Student: The target is a glutathione transferase from Phallomycetidae: MGPKVTLFTLSVAPNPAKVVILLEELGIEYRIVPKEVGNGPNGVKNDDFLRVTPNGRVPALIDHTNEDFIVWESGAILLYVAERFDTTGSFIGKTLKERAEVWQWLMFQLSGIGPMQGQHYFFRKSNQVKVDQSVYDRYLNETYRIYGVLEKQLETHEWIGLDRFTIADMANYPWLWLADLCDIERSKFPKVEAYFRRIKSLPSVIRAYEKLGAKTE

The starting binder is: SELYEKLYKIIEGNVDDILKFAKKENVEPKAAFEVFKYLFMNDVEDPKVVKLMQEITDILHKKYTS

Modelled complex:
Amino acid sequence: MGPKVTLFTLSVAPNPAKVVILLEELGIEYRIVPKEVGNGPNGVKNDDFLRVTPNGRVPALIDHTNEDFIVWESGAILLYVAERFDTTGSFIGKTLKERAEVWQWLMFQLSGIGPMQGQHYFFRKSNQVKVDQSVYDRYLNETYRIYGVLEKQLETHEWIGLDRFTIADMANYPWLWLADLCDIERSKFPKVEAYFRRIKSLPSVIRAYEKLGAKTE
Amino acid sequence: SELYEKLYKIIEGNVDDILKFAKKENVEPKAAFEVFKYLFMNDVEDPKVVKLMQEITDILHKKYTS
């Protein structure tokens, strides 16, 4: 029997890591296909990979149990995989209210933390073109505001969406892991820090990062 | 070449942050350098530039962790 799904990754990229954590929690057999940056033969911008996903980025997933159906966007993949394989609703919620709690924190990560922290890193560390200080401050301040929203929620909650580990937590964790490398001081948010450390210690998370080539313990 | 030297200086300027991240998060330096390669190269489209950046990052990983 072959793997149930194939996931396209790139090094220890944060967005594919969200999906690997879920796959490890579900215990289904999966295959990782690592890609490279750029448009070389194994590149994400190569025409062959653009036929898999028009955005030319990872992750993308093939579901071999559903006629090789292809899903891209890490949030969409998380929702798809959970609907397909999380038959008890453990990681997505069972009722509309529970699912909405998970969805709002999932979308919060996708539209907020990921893009704002990523753009802050780009302008702070990787951009060779100097820009006005207000550009750097814009992304930094918005990233800190968003971390503050997480901090406030975590003052009274152990997990971000429900009373248990869900895809909302899986989506947030890889970007929290990268915070200090992206010049975001996670320690300014003690509840976020404790939450991050709790997720980091989970066996599924340890296995996921080892699978991606990053021993985290 | 002039491009190589420019990229080397830029990437070397990040080594301290990469090593601090690895220590703080208790991860292998190799993993921290791999994450850096992703973050630093994500939007670079020229495959020759990507290859140079990967080679330089690997050289600097060995230089600062040997």

Tutor: All the structures and outcomes we discuss are computed predictions, not measurements.

Student: The first step makes two replacements in the binder, Y38H and D43E. Y38, in helix 2, rests against the target's L10, A13 and P14, and D43, in a loop, forms a salt bridge with its R57. How is binding affected?

Tutor: It isn't, really, in the prediction, so the starting design remains our template. H38 keeps the target's L10 and A13 but loses P14. The longer E43 retains the salt bridge, hydrogen-bonds to the target's Q119 and touches F122. Both may be tolerated, or their effects may cancel.

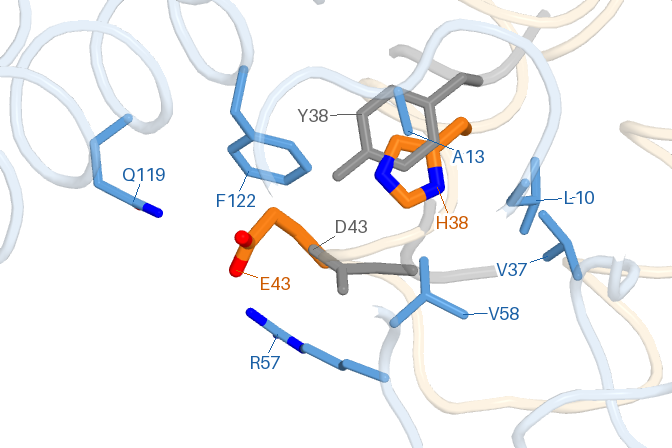
Y38H and D43E near the target's L10, A13, R57 and Q119, with old side chains gray, new ones orange and target residues blue. These views use one predicted model apiece and draw its polar contacts as dashes; a bond that most other predictions lack is treated as absent in the text.

Student: The binder's K6, in helix 1, only grazes the target's Q128. If K6A were built, would it beat the template?

Tutor: Probably not; they are predicted to be even, and K6 stays. Alanine makes no lasting contact, but the lysine apparently had little to lose.

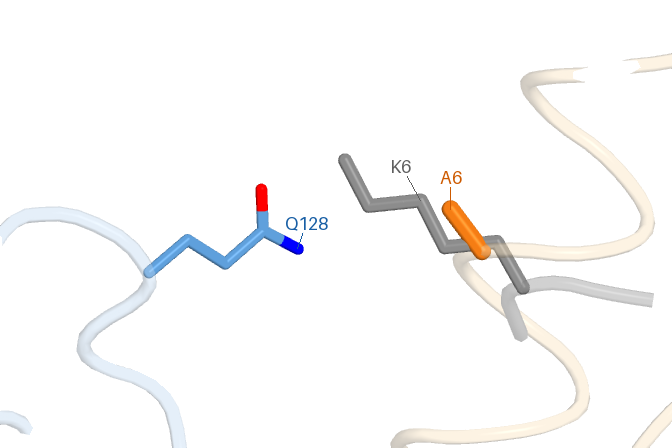
K6A beside the target's Q128.

Student: One turn along, the binder's I10 leans on the same Q128. Tell me whether I10V affects binding.

Tutor: It doesn't appear to in the model, so the template is unchanged. The shorter valine meets the target's N127 instead, suggesting that this polar loop needs no exact hydrophobic fit.

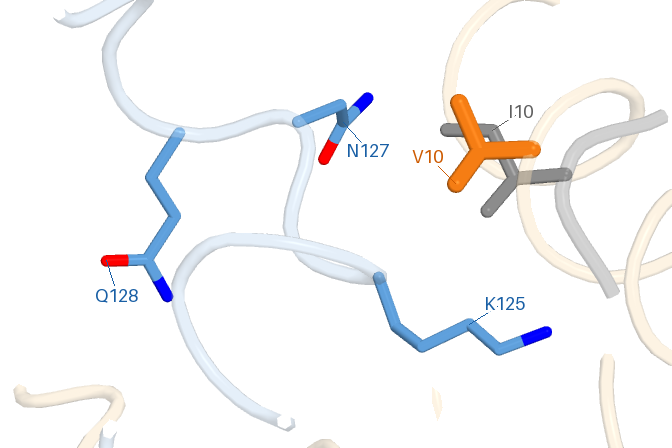
I10V with the target's K125, N127 and Q128.

Student: The binder's F21, also in helix 1, nestles against the target's W177, L178 and L181. Rank F21M against the template.

Tutor: The template is predicted to bind more strongly, and we keep it. Methionine only brushes the target's W177 and L181. It is hydrophobic too, but a thin, flexible chain probably cannot cover this patch as a broad ring does.

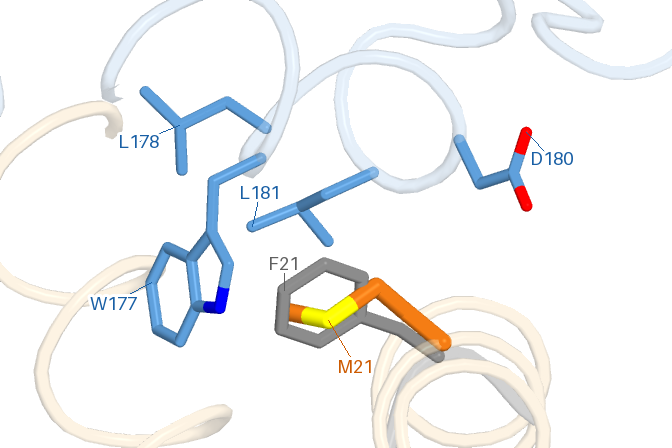
F21M with the target's W177, L178 and L181.

Student: At the end of helix 1, the binder's E25 forms salt bridges with the target's R186, R197 and K200, touches F196 and lies near D180. Is E25N deleterious?

Tutor: No, it is predicted to be neutral, and E25 stays. Asparagine gives up the salt bridges and makes only glancing contacts. Perhaps those bridges are worth little in competition with water, or relief from the like charge of the target's D180 offsets their loss.

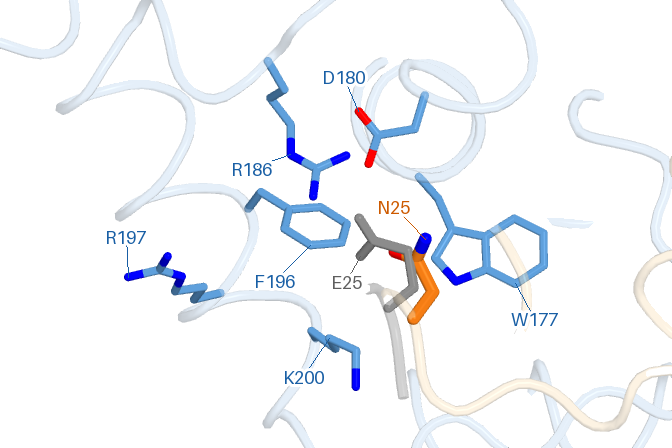
E25N among the target's D180, R186, R197 and K200.

Student: The binder's F40, in helix 2, lies against the target's S126. How is binding affected by F40N?

Tutor: Positively, by the prediction, and this becomes the template. N40 touches both Y121 and S126 of the target. Elsewhere, the binder's E25 gains a hydrogen bond to the target's W177, and A31 a backbone hydrogen bond to its S11, while a few other contacts go. A bulky ring may fit poorly beside that small serine, so removing it could let the binder settle differently.

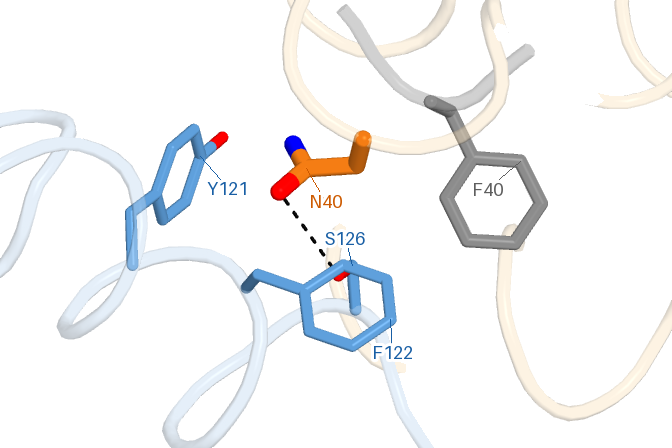
F40N with the target's Y121, F122 and S126, the old binder laid onto the new pose.

Student: Next come I18H and E28Y together. The binder's I18, in helix 1, just reaches the target's L181, and E28, in the loop after that helix, touches its K215. Would this variant beat the template?

Tutor: Probably not; it is predicted to fall far short, and neither replacement is kept. H18 hydrogen-bonds to the target's Y121 and touches L181, while Y28 meets G213 and K215. However, the binder's Y38 loses its contact with the target's V37 and its hydrogen bond to the backbone of V58. The new rings may shift the binder, though we cannot assign the loss to either one.

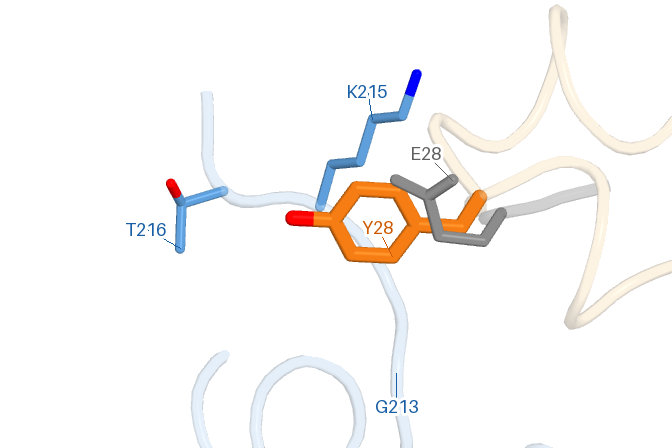
E28Y with the target's G213, K215 and T216.

Student: Tell me whether E28K alone, at that same contact with the target's K215, affects binding.

Tutor: It seems to: predicted binding weakens, so E28 stays. K28 has no stable partner, and the binder's Y38 again loses the target's V37 and V58. Both replacements at 28 remove a negative charge beside a target lysine, which may matter, and K28 could add repulsion.

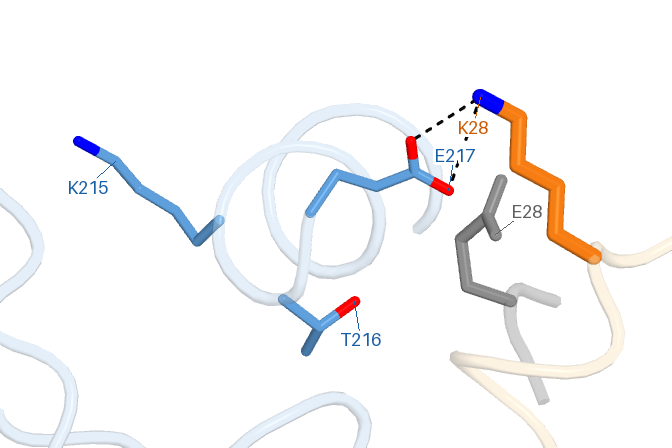
E28K near the target's K215, T216 and E217.

Student: In this template, the binder's I10 touches the target's S126, while E25 hydrogen-bonds to its W177 and pairs with K200. Rank I10N with E25W against the template.

Tutor: They look equivalent in the model, so the template stands. N10 hydrogen-bonds to the backbone of the target's N127. W25 lies against the target's W177, F196 and K200 and makes a backbone hydrogen bond with K215. As with the earlier single replacements, both positions seem accommodating.

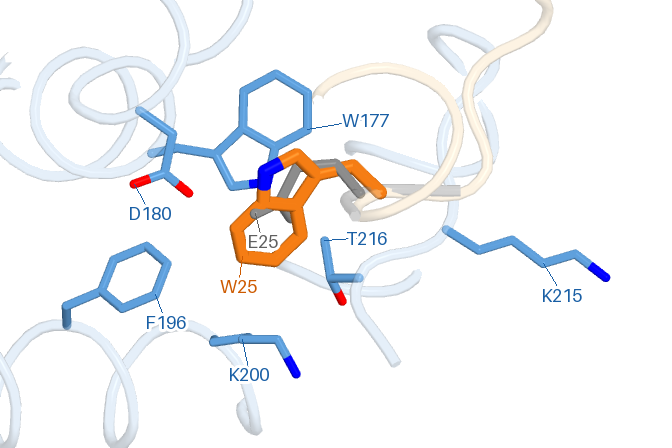
E25W with the target's W177, F196, K200 and K215.

Student: The binder's L39, in helix 2, touches the target's P14 and Y121. Is L39D deleterious?

Tutor: Yes, it is predicted to be, and we discard it. D39 keeps only the target's Y121, which the binder's N40 now loses. A short, charged side chain probably pays to shed its water in these hydrophobic surroundings, with no positive partner to compensate.

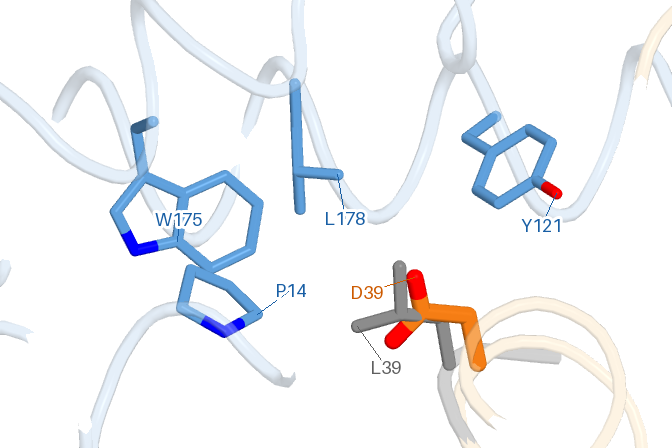
L39D with the target's P14, Y121, W175 and L178.

Student: Now E25R comes with L39M. The binder's E25 still contacts the target's W177 and K200, and L39 its P14 and Y121. How is binding affected?

Tutor: Positively, in the prediction, and both join N40 in the template. R25 lies along the target's W177, hydrogen-bonds to its backbone and forms a salt bridge with D180, despite the nearby positive R186. M39 reaches the target's Y121, W175 and L178, and the binder's F21 gains the target's V12. Arginine plausibly turns a repulsion into an attraction while methionine extends into a hydrophobic recess, but neither is tested alone.

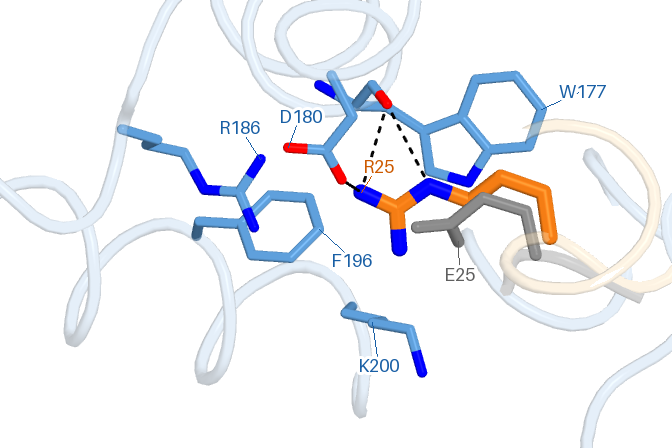
E25R with the target's W177, D180, R186 and K200.

Student: The binder's V27, in the loop after helix 1, sits against the target's W177 and A214. If V27A were built, would it beat the template?

Tutor: Probably not; its predicted binding falls short, so V27 stays. Alanine still touches the target's A214 but loses W177. Valine's two methyl groups likely supply the reach needed to cover that tryptophan.

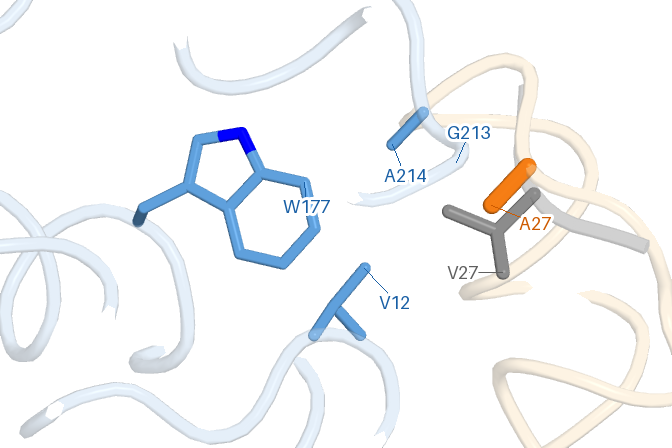
V27A with the target's V12, W177 and A214.

Student: The binder's D17, in helix 1, forms a salt bridge with the target's K125. Tell me whether D17P affects binding.

Tutor: It doesn't appear to in the model, and we keep D17. Proline loses the bridge and only skims the target's R124 and L181. It often strains a helix too, and the contacts don't explain why that costs nothing evident here.

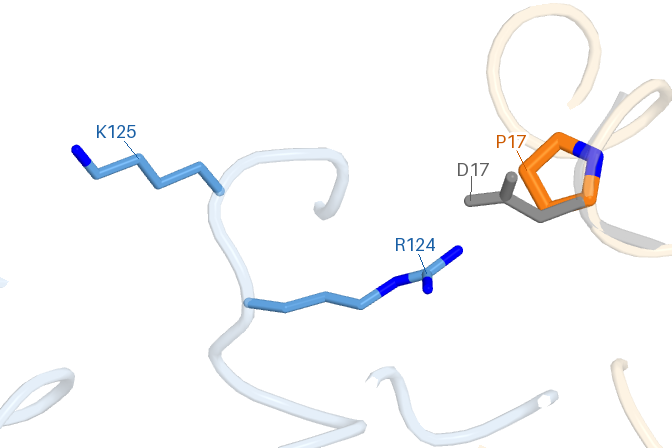
D17P near the target's R124 and K125.

Student: The binder's F21 now touches the target's V12, W177, L178 and L181. Rank F21L against the template.

Tutor: The template is the stronger predicted binder, so F21 stays. Leucine keeps the target's two leucines but loses V12 and W177. Together with the methionine result, this suggests that the site needs the ring's size and shape as well as its hydrophobicity.

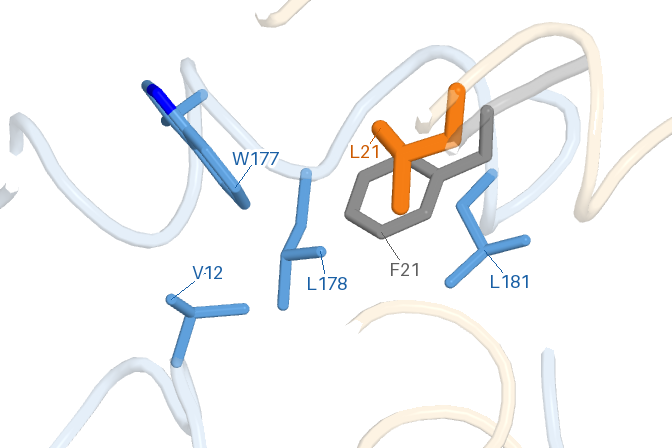
F21L with the target's V12, W177, L178 and L181.

Student: Back at the binder's D17 and its bridge to the target's K125, is D17S deleterious?

Tutor: No, it is neutral in the prediction, and the template holds. Serine makes only faint contact with the target's L181, and the binder's N14 loses a hydrogen bond to the backbone of the target's K125. Since proline also does without the salt bridge, it probably contributes little.

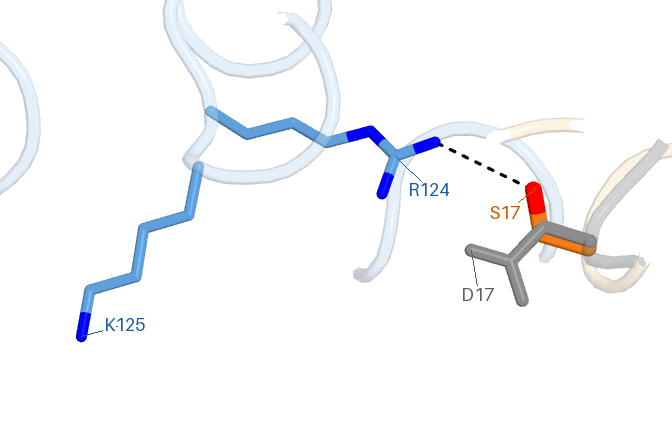
D17S near the target's R124 and K125.

Student: The binder's N40 touches the target's Y121 and hydrogen-bonds to its S126. How is binding affected by N40M?

Tutor: It isn't, really, by the prediction, so N40 stays. Methionine touches only the target's S126, without the hydrogen bond. That suggests the earlier gain owes more to removing phenylalanine's rigid bulk than to adding a polar group.

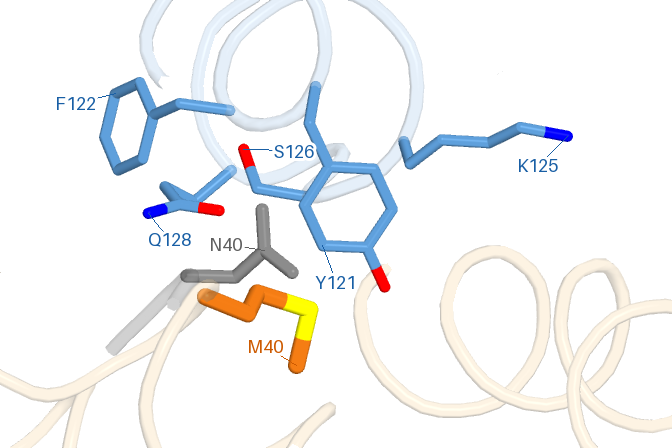
N40M with the target's Y121, F122 and S126.

Student: Which design is best overall?

Tutor: The one carrying E25R, L39M and F40N, predicted to bind far better than the start: SELYEKLYKIIEGNVDDILKFAKKRNVEPKAAFEVFKYMNMNDVEDPKVVKLMQEITDILHKKYTS

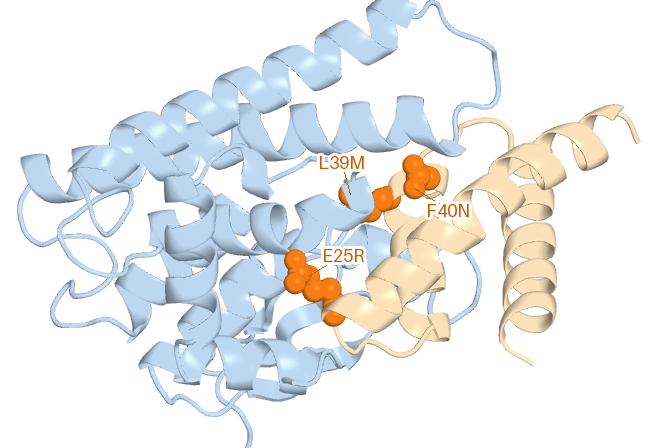
The whole final complex, with the target pale blue, the binder pale orange and side chains that differ from the start as orange spheres.

Student: So what does this target want from a binder?

Tutor: The predictions favor covering its hydrophobic surface around W177, L178 and L181, with phenylalanine at binder position 21 and valine's reach at 27. They favor a hydrophobic side chain at 39, facing the target's Y121 and W175. Methionine there does best alongside arginine at 25, which pairs with the target's D180, though 25 tolerates other chemistry. At 40, beside the target's S126, they favor asparagine or a flexible chain over phenylalanine, and at 28, beside its K215, keeping glutamate. Binder positions 6, 10 and 17 look forgiving.

The predictions argue against leucine or methionine at 21, alanine at 27, aspartate at 39, lysine at 28, and histidine at 18 combined with tyrosine at 28.